# A nanobody against the helical face of a DUF3802 protein

A tyrosine, offering both an aromatic ring and a hydrogen-bonding hydroxyl, marked a mostly helical site on the target, a DUF3802 family protein from Bacillaceae. Every structure and every effect on binding described here was computed rather than measured.

Target sequence: MSGSITEAQQRFITRYSDLLKELEDVLAYVSECYIKDDTDIGDRLLRDVMAGILPYDPENMTIVSIFGDDPEALEVLGHFHDAALQAAQVEKLEDTGERMHLLHEILLACYKEWYTVVTRKKADLKTSAES

Starting nanobody: QVQLQESGGGLVQPGGSLRLSCTASESISGFLFIGWYRQISGKERELVARILTPGDPIDYSDSVKGRFTITRDNTKNTVYLQMNSLKRGDTAVYYCNALSIGDGFLETIWGQGTQVTVSS

Numbering is sequential along each chain and follows no antibody scheme. That tyrosine, Y29, initially met binder L52, P54 and P57 in CDR2. CDR1 lay against target D25, V26, L45 and V49, while CDR3 reached from L19 and E22 to the loop residues P55 and Y56. Each variant was made from, and compared with, the best design so far, called the template. All substitutions were in the binder.

## CDR3 along target L19, E22 and G52

N97->Q ranked about level with the template and was not kept. Both amides only grazed target E22, so the extra methylene brought no new interaction, and binder T108 lost its packing against target L19.

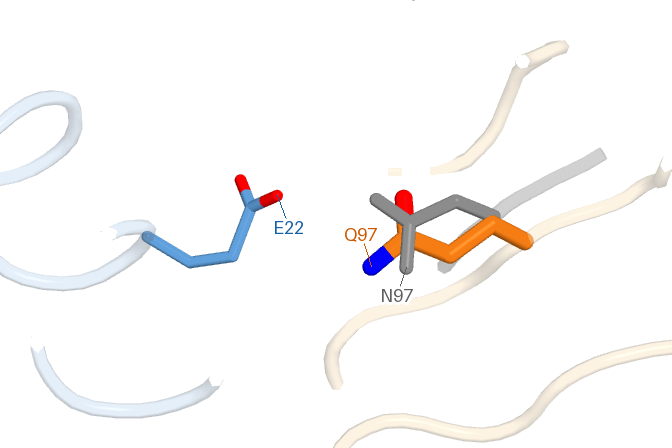
N97->Q near target E22, with the old side chain gray, the new one orange and target residues blue. Here and below, any dashes link polar atoms that lie close in one sampled model; a bond that most other predictions lack is treated as absent in the text.

L106->M was predicted to bind worse. The leucine had rested against target L19 and G52, while its backbone hydrogen-bonded to the G52 backbone and to Y56. With methionine the binder could not be placed reliably. A more flexible side chain may have supported this arrangement less well.

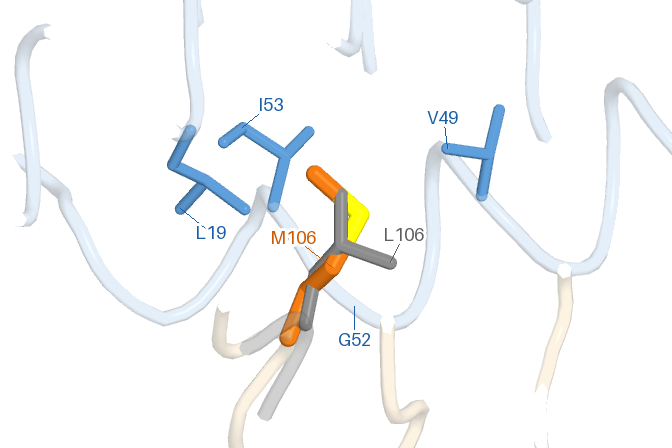
L106->M among target L19, V49, G52 and I53.

L106->I + T108->H came out far behind in the prediction. T108 had lain against target L19 and E22, beside the L106 contacts. No dependable pose emerged, and the cost could not be divided between the shifted branch of isoleucine and the larger histidine.

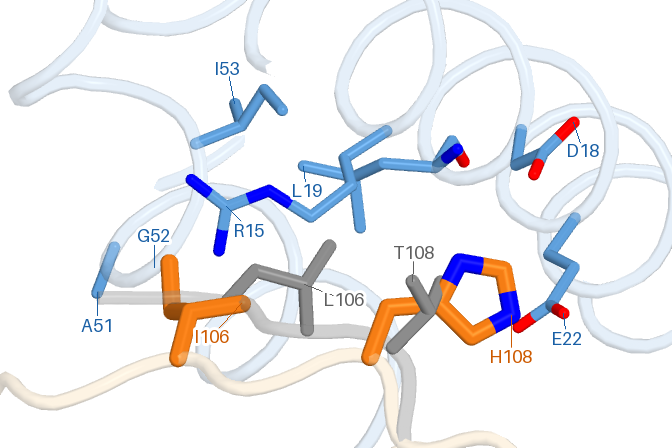
L106->I + T108->H, laid onto the earlier pose, near target L19, E22 and G52.

## CDR2 at target Y29

P57->S ranked better and became the template. Proline had simply packed against target Y29, whereas serine formed a hydrogen bond with it. This polar partnership plausibly outweighed the loss of packing between binder I101 and target D48.

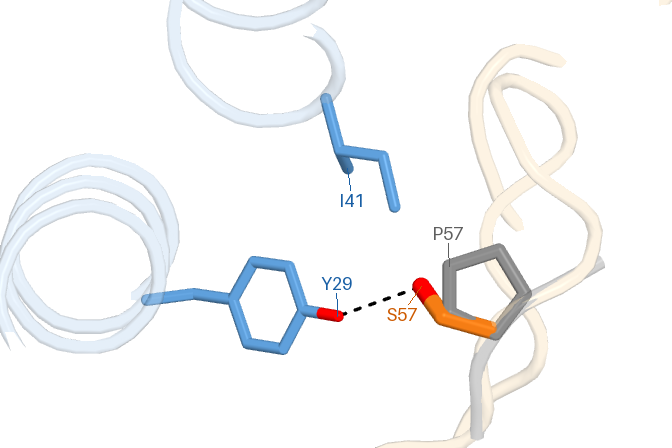
P57->S beside target Y29 and I41, with the old binder laid onto the new pose.

## The tip and base of CDR3, and neighboring CDR2

L106->M, now on the S57 template, ranked far worse. Leucine's packing and backbone hydrogen bonds again gave way to an uncertain pose, suggesting that its shape mattered as well as its hydrophobicity.

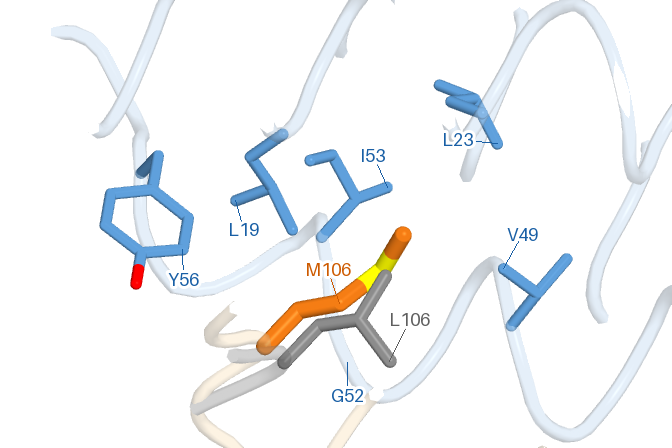
L106->M with target L19, L23, V49, G52, I53 and Y56.

F105->P was predicted to diminish binding. Both residues packed against target P55 and Y56, so the contacts alone did not explain the decline. Proline's smaller surface or restricted backbone might have been responsible.

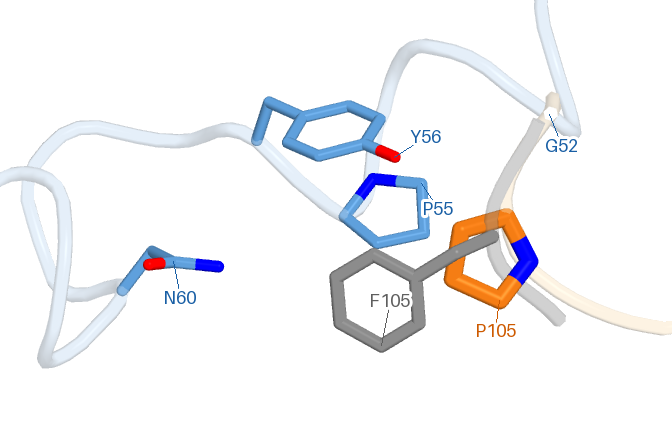
F105->P facing target G52, P55, Y56 and N60.

With A98->G, predicted affinity was much lower. Alanine had merely brushed target E22, and glycine made no lasting contact. So small a change hardly accounted for the result, though glycine may have loosened the base of CDR3.

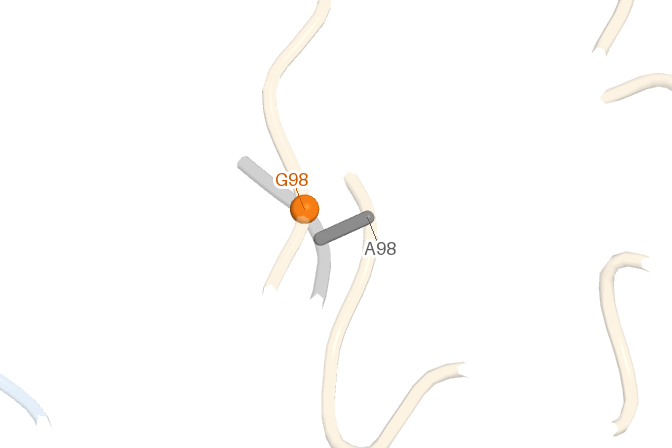
A98->G, with no target residue near enough to draw.

R50->S + D59->E was predicted to bind far worse. R50, salt-bridged to target D25 in the starting design, only skimmed D25 and Y29 in this template, while D59 leaned on Y29. The variant had no trustworthy pose. Removing a positive charge near an acidic helix could have hurt, but neither substitution was tried alone.

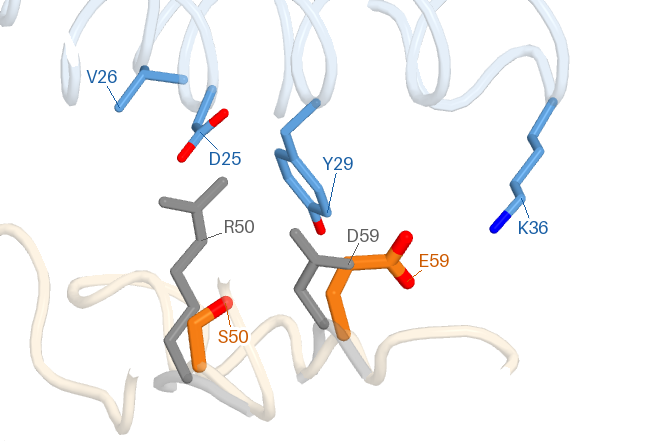
R50->S + D59->E, laid onto the earlier pose, near target D25, V26, Y29 and K36.

F105->G fell far behind the template in the prediction. The ring's packing against target P55 and Y56 dwindled to marginal contact with G52 and P55. Binder S57 also lost its hydrogen bond to Y29, although P54 and I101 recovered their original contacts. Together with the proline result, this suggested that the target loop favored a broad hydrophobic partner.

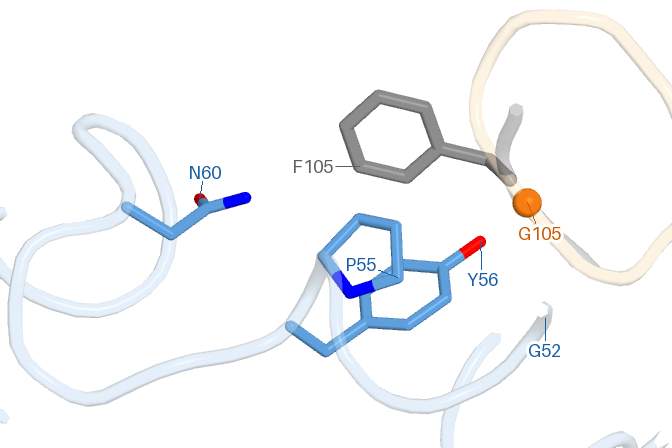
F105->G facing target G52, P55, Y56 and N60.

L99->R ranked far worse. Leucine had made only glancing contact with target L19, E22 and V26, and arginine left the binder's placement unresolved. Despite the acidic residues nearby, a long, charged side chain probably fitted poorly in this partly hydrophobic space.

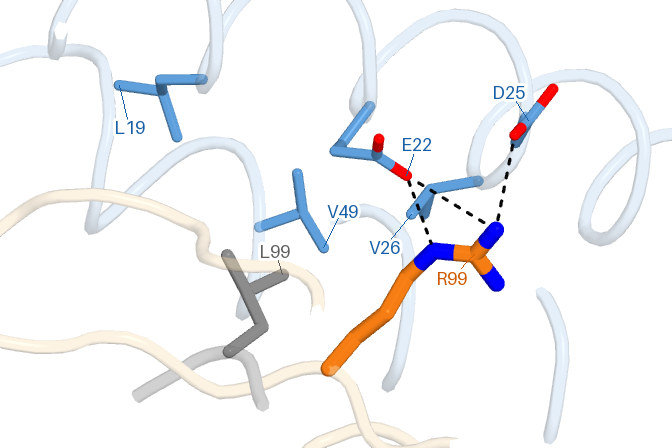
L99->R among target L19, E22, D25, V26 and V49.

## The target helix from D25 to Y29

L52->W was predicted to boost binding greatly and joined S57 in the template. Leucine had packed only against target Y29, but tryptophan covered D25 and V26 as well, its broad indole apparently suited to spanning a helical turn. Elsewhere, binder L32 gained packing with target L45, I101 with D48, and the P54 backbone hydrogen-bonded to Y29. Binder F33 lost its packing against V26.

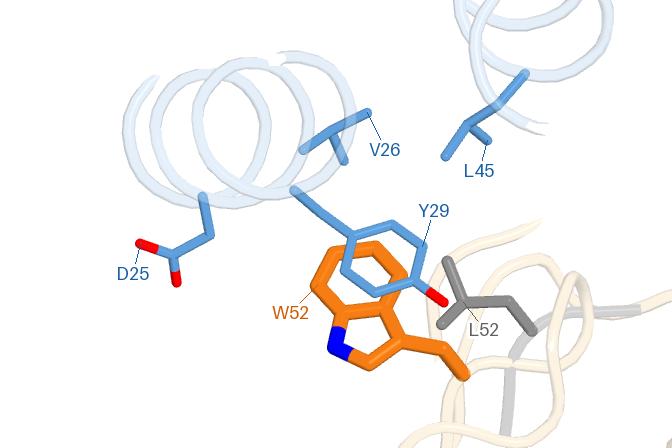
L52->W against target D25, V26, Y29 and L45.

## CDR3 and the target loop

F105->P, repeated with W52 present, came out far behind in the prediction. The binder adopted a different pose, in which proline had left target P55 and Y56 and only grazed F12. The phenylalanine therefore seemed to help hold the binder's orientation.

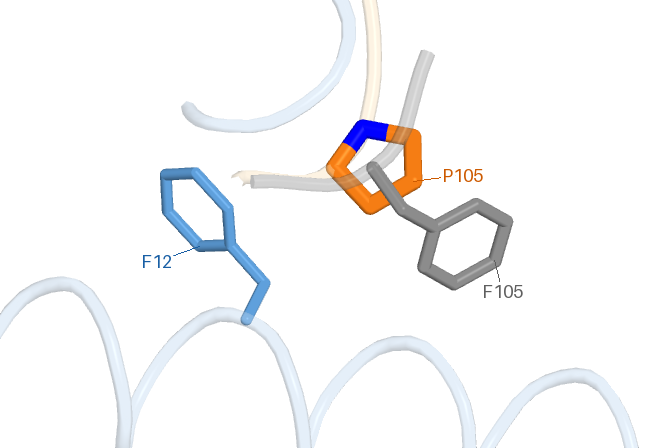
F105->P near target F12, with the old binder laid onto the new pose.

## CDR1 and CDR2 around target L45

F31->M left predicted binding essentially unchanged, and the template kept F31. Neither side chain engaged the target steadily, consistent with a position outside the interface.

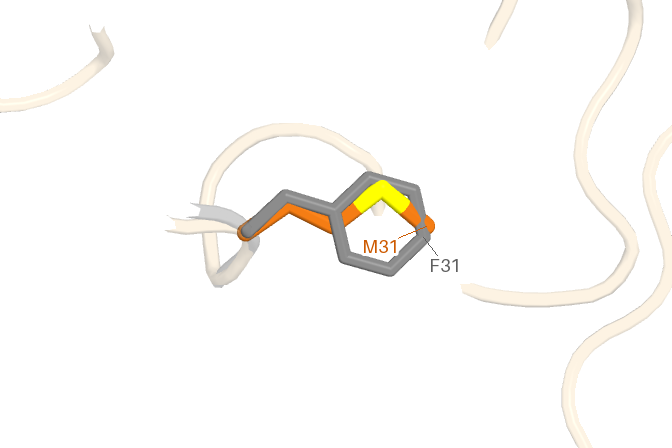
F31->M, with no target residue within drawing distance.

L32->F + P54->L came out ahead in the prediction, and both substitutions were carried forward. Where L32 had packed against target L45, phenylalanine also reached D48 and V49. Position 54 exchanged a backbone hydrogen bond to target Y29 for packing against I41, R44 and L45. Binder W52 gained contact with L45 and L106 with V49, while I101 lost D48. Fuller coverage of this largely hydrophobic helix face was the likely benefit, though neither substitution could be credited separately.

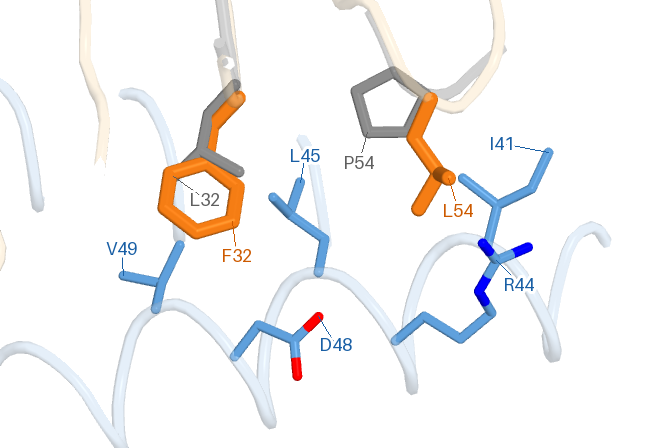
L32->F + P54->L along target I41, R44, L45, D48 and V49.

## The flanks at target I41 and E22

For G55->F + T108->I, predicted affinity was far lower. Phenylalanine packed against target I41, which glycine had scarcely reached. Isoleucine kept threonine's packing with target D18 and L19 but replaced its hydrogen bond to E22 with nonpolar contact.

Binder N97 also lost its hydrogen bond to E22, which instead bonded to binder Y37 and formed a salt bridge with R50. Both R50 and W52 stopped packing against target D25. Losing a hydroxyl beside a carboxylate may have been costly, as may losing glycine's backbone freedom, but the two effects were not separated.

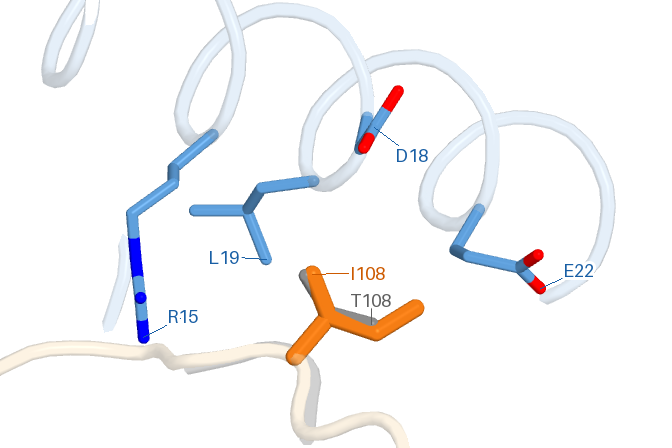
T108->I beside target R15, D18, L19 and E22.

## The whole interface

The best design carried L32->F + L52->W + P54->L + P57->S. It ranked far better than the starting nanobody, and its interface was predicted with confidence.

Final sequence: QVQLQESGGGLVQPGGSLRLSCTASESISGFFFIGWYRQISGKERELVARIWTLGDSIDYSDSVKGRFTITRDNTKNTVYLQMNSLKRGDTAVYYCNALSIGDGFLETIWGQGTQVTVSS

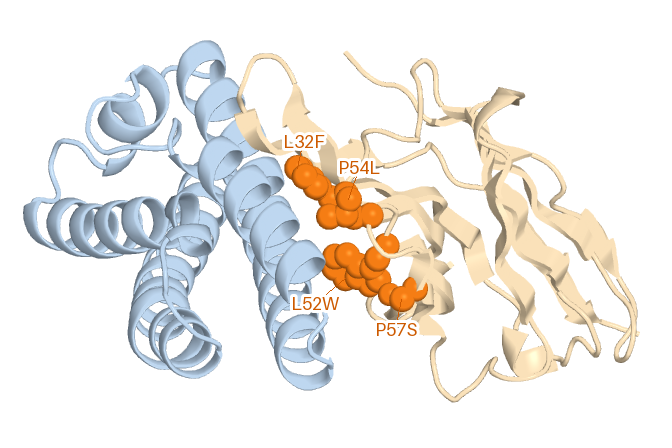
The final complex, with the target pale blue, the binder pale orange and side chains changed from the start as orange spheres.

The predictions favored broad packing bordered by polar contacts. Around target Y29, this meant a large aromatic at binder position 52 and a small hydrogen-bonding residue at 57. Against the helix from I41 to V49, it meant aromatic F32 and aliphatic L54, supported only as a pair. In CDR3, the models preferred phenylalanine at 105 for target P55 and Y56, and leucine at 106, with its backbone bonded to G52 and Y56. The target's acidic residues had polar partners, binder R50 for D25 and N97 and T108 for E22, although their individual value was not established.

The predictions disfavored proline or glycine at 105, methionine at 106, glycine at 98 and arginine at 99, along with the paired substitutions that removed R50 or T108.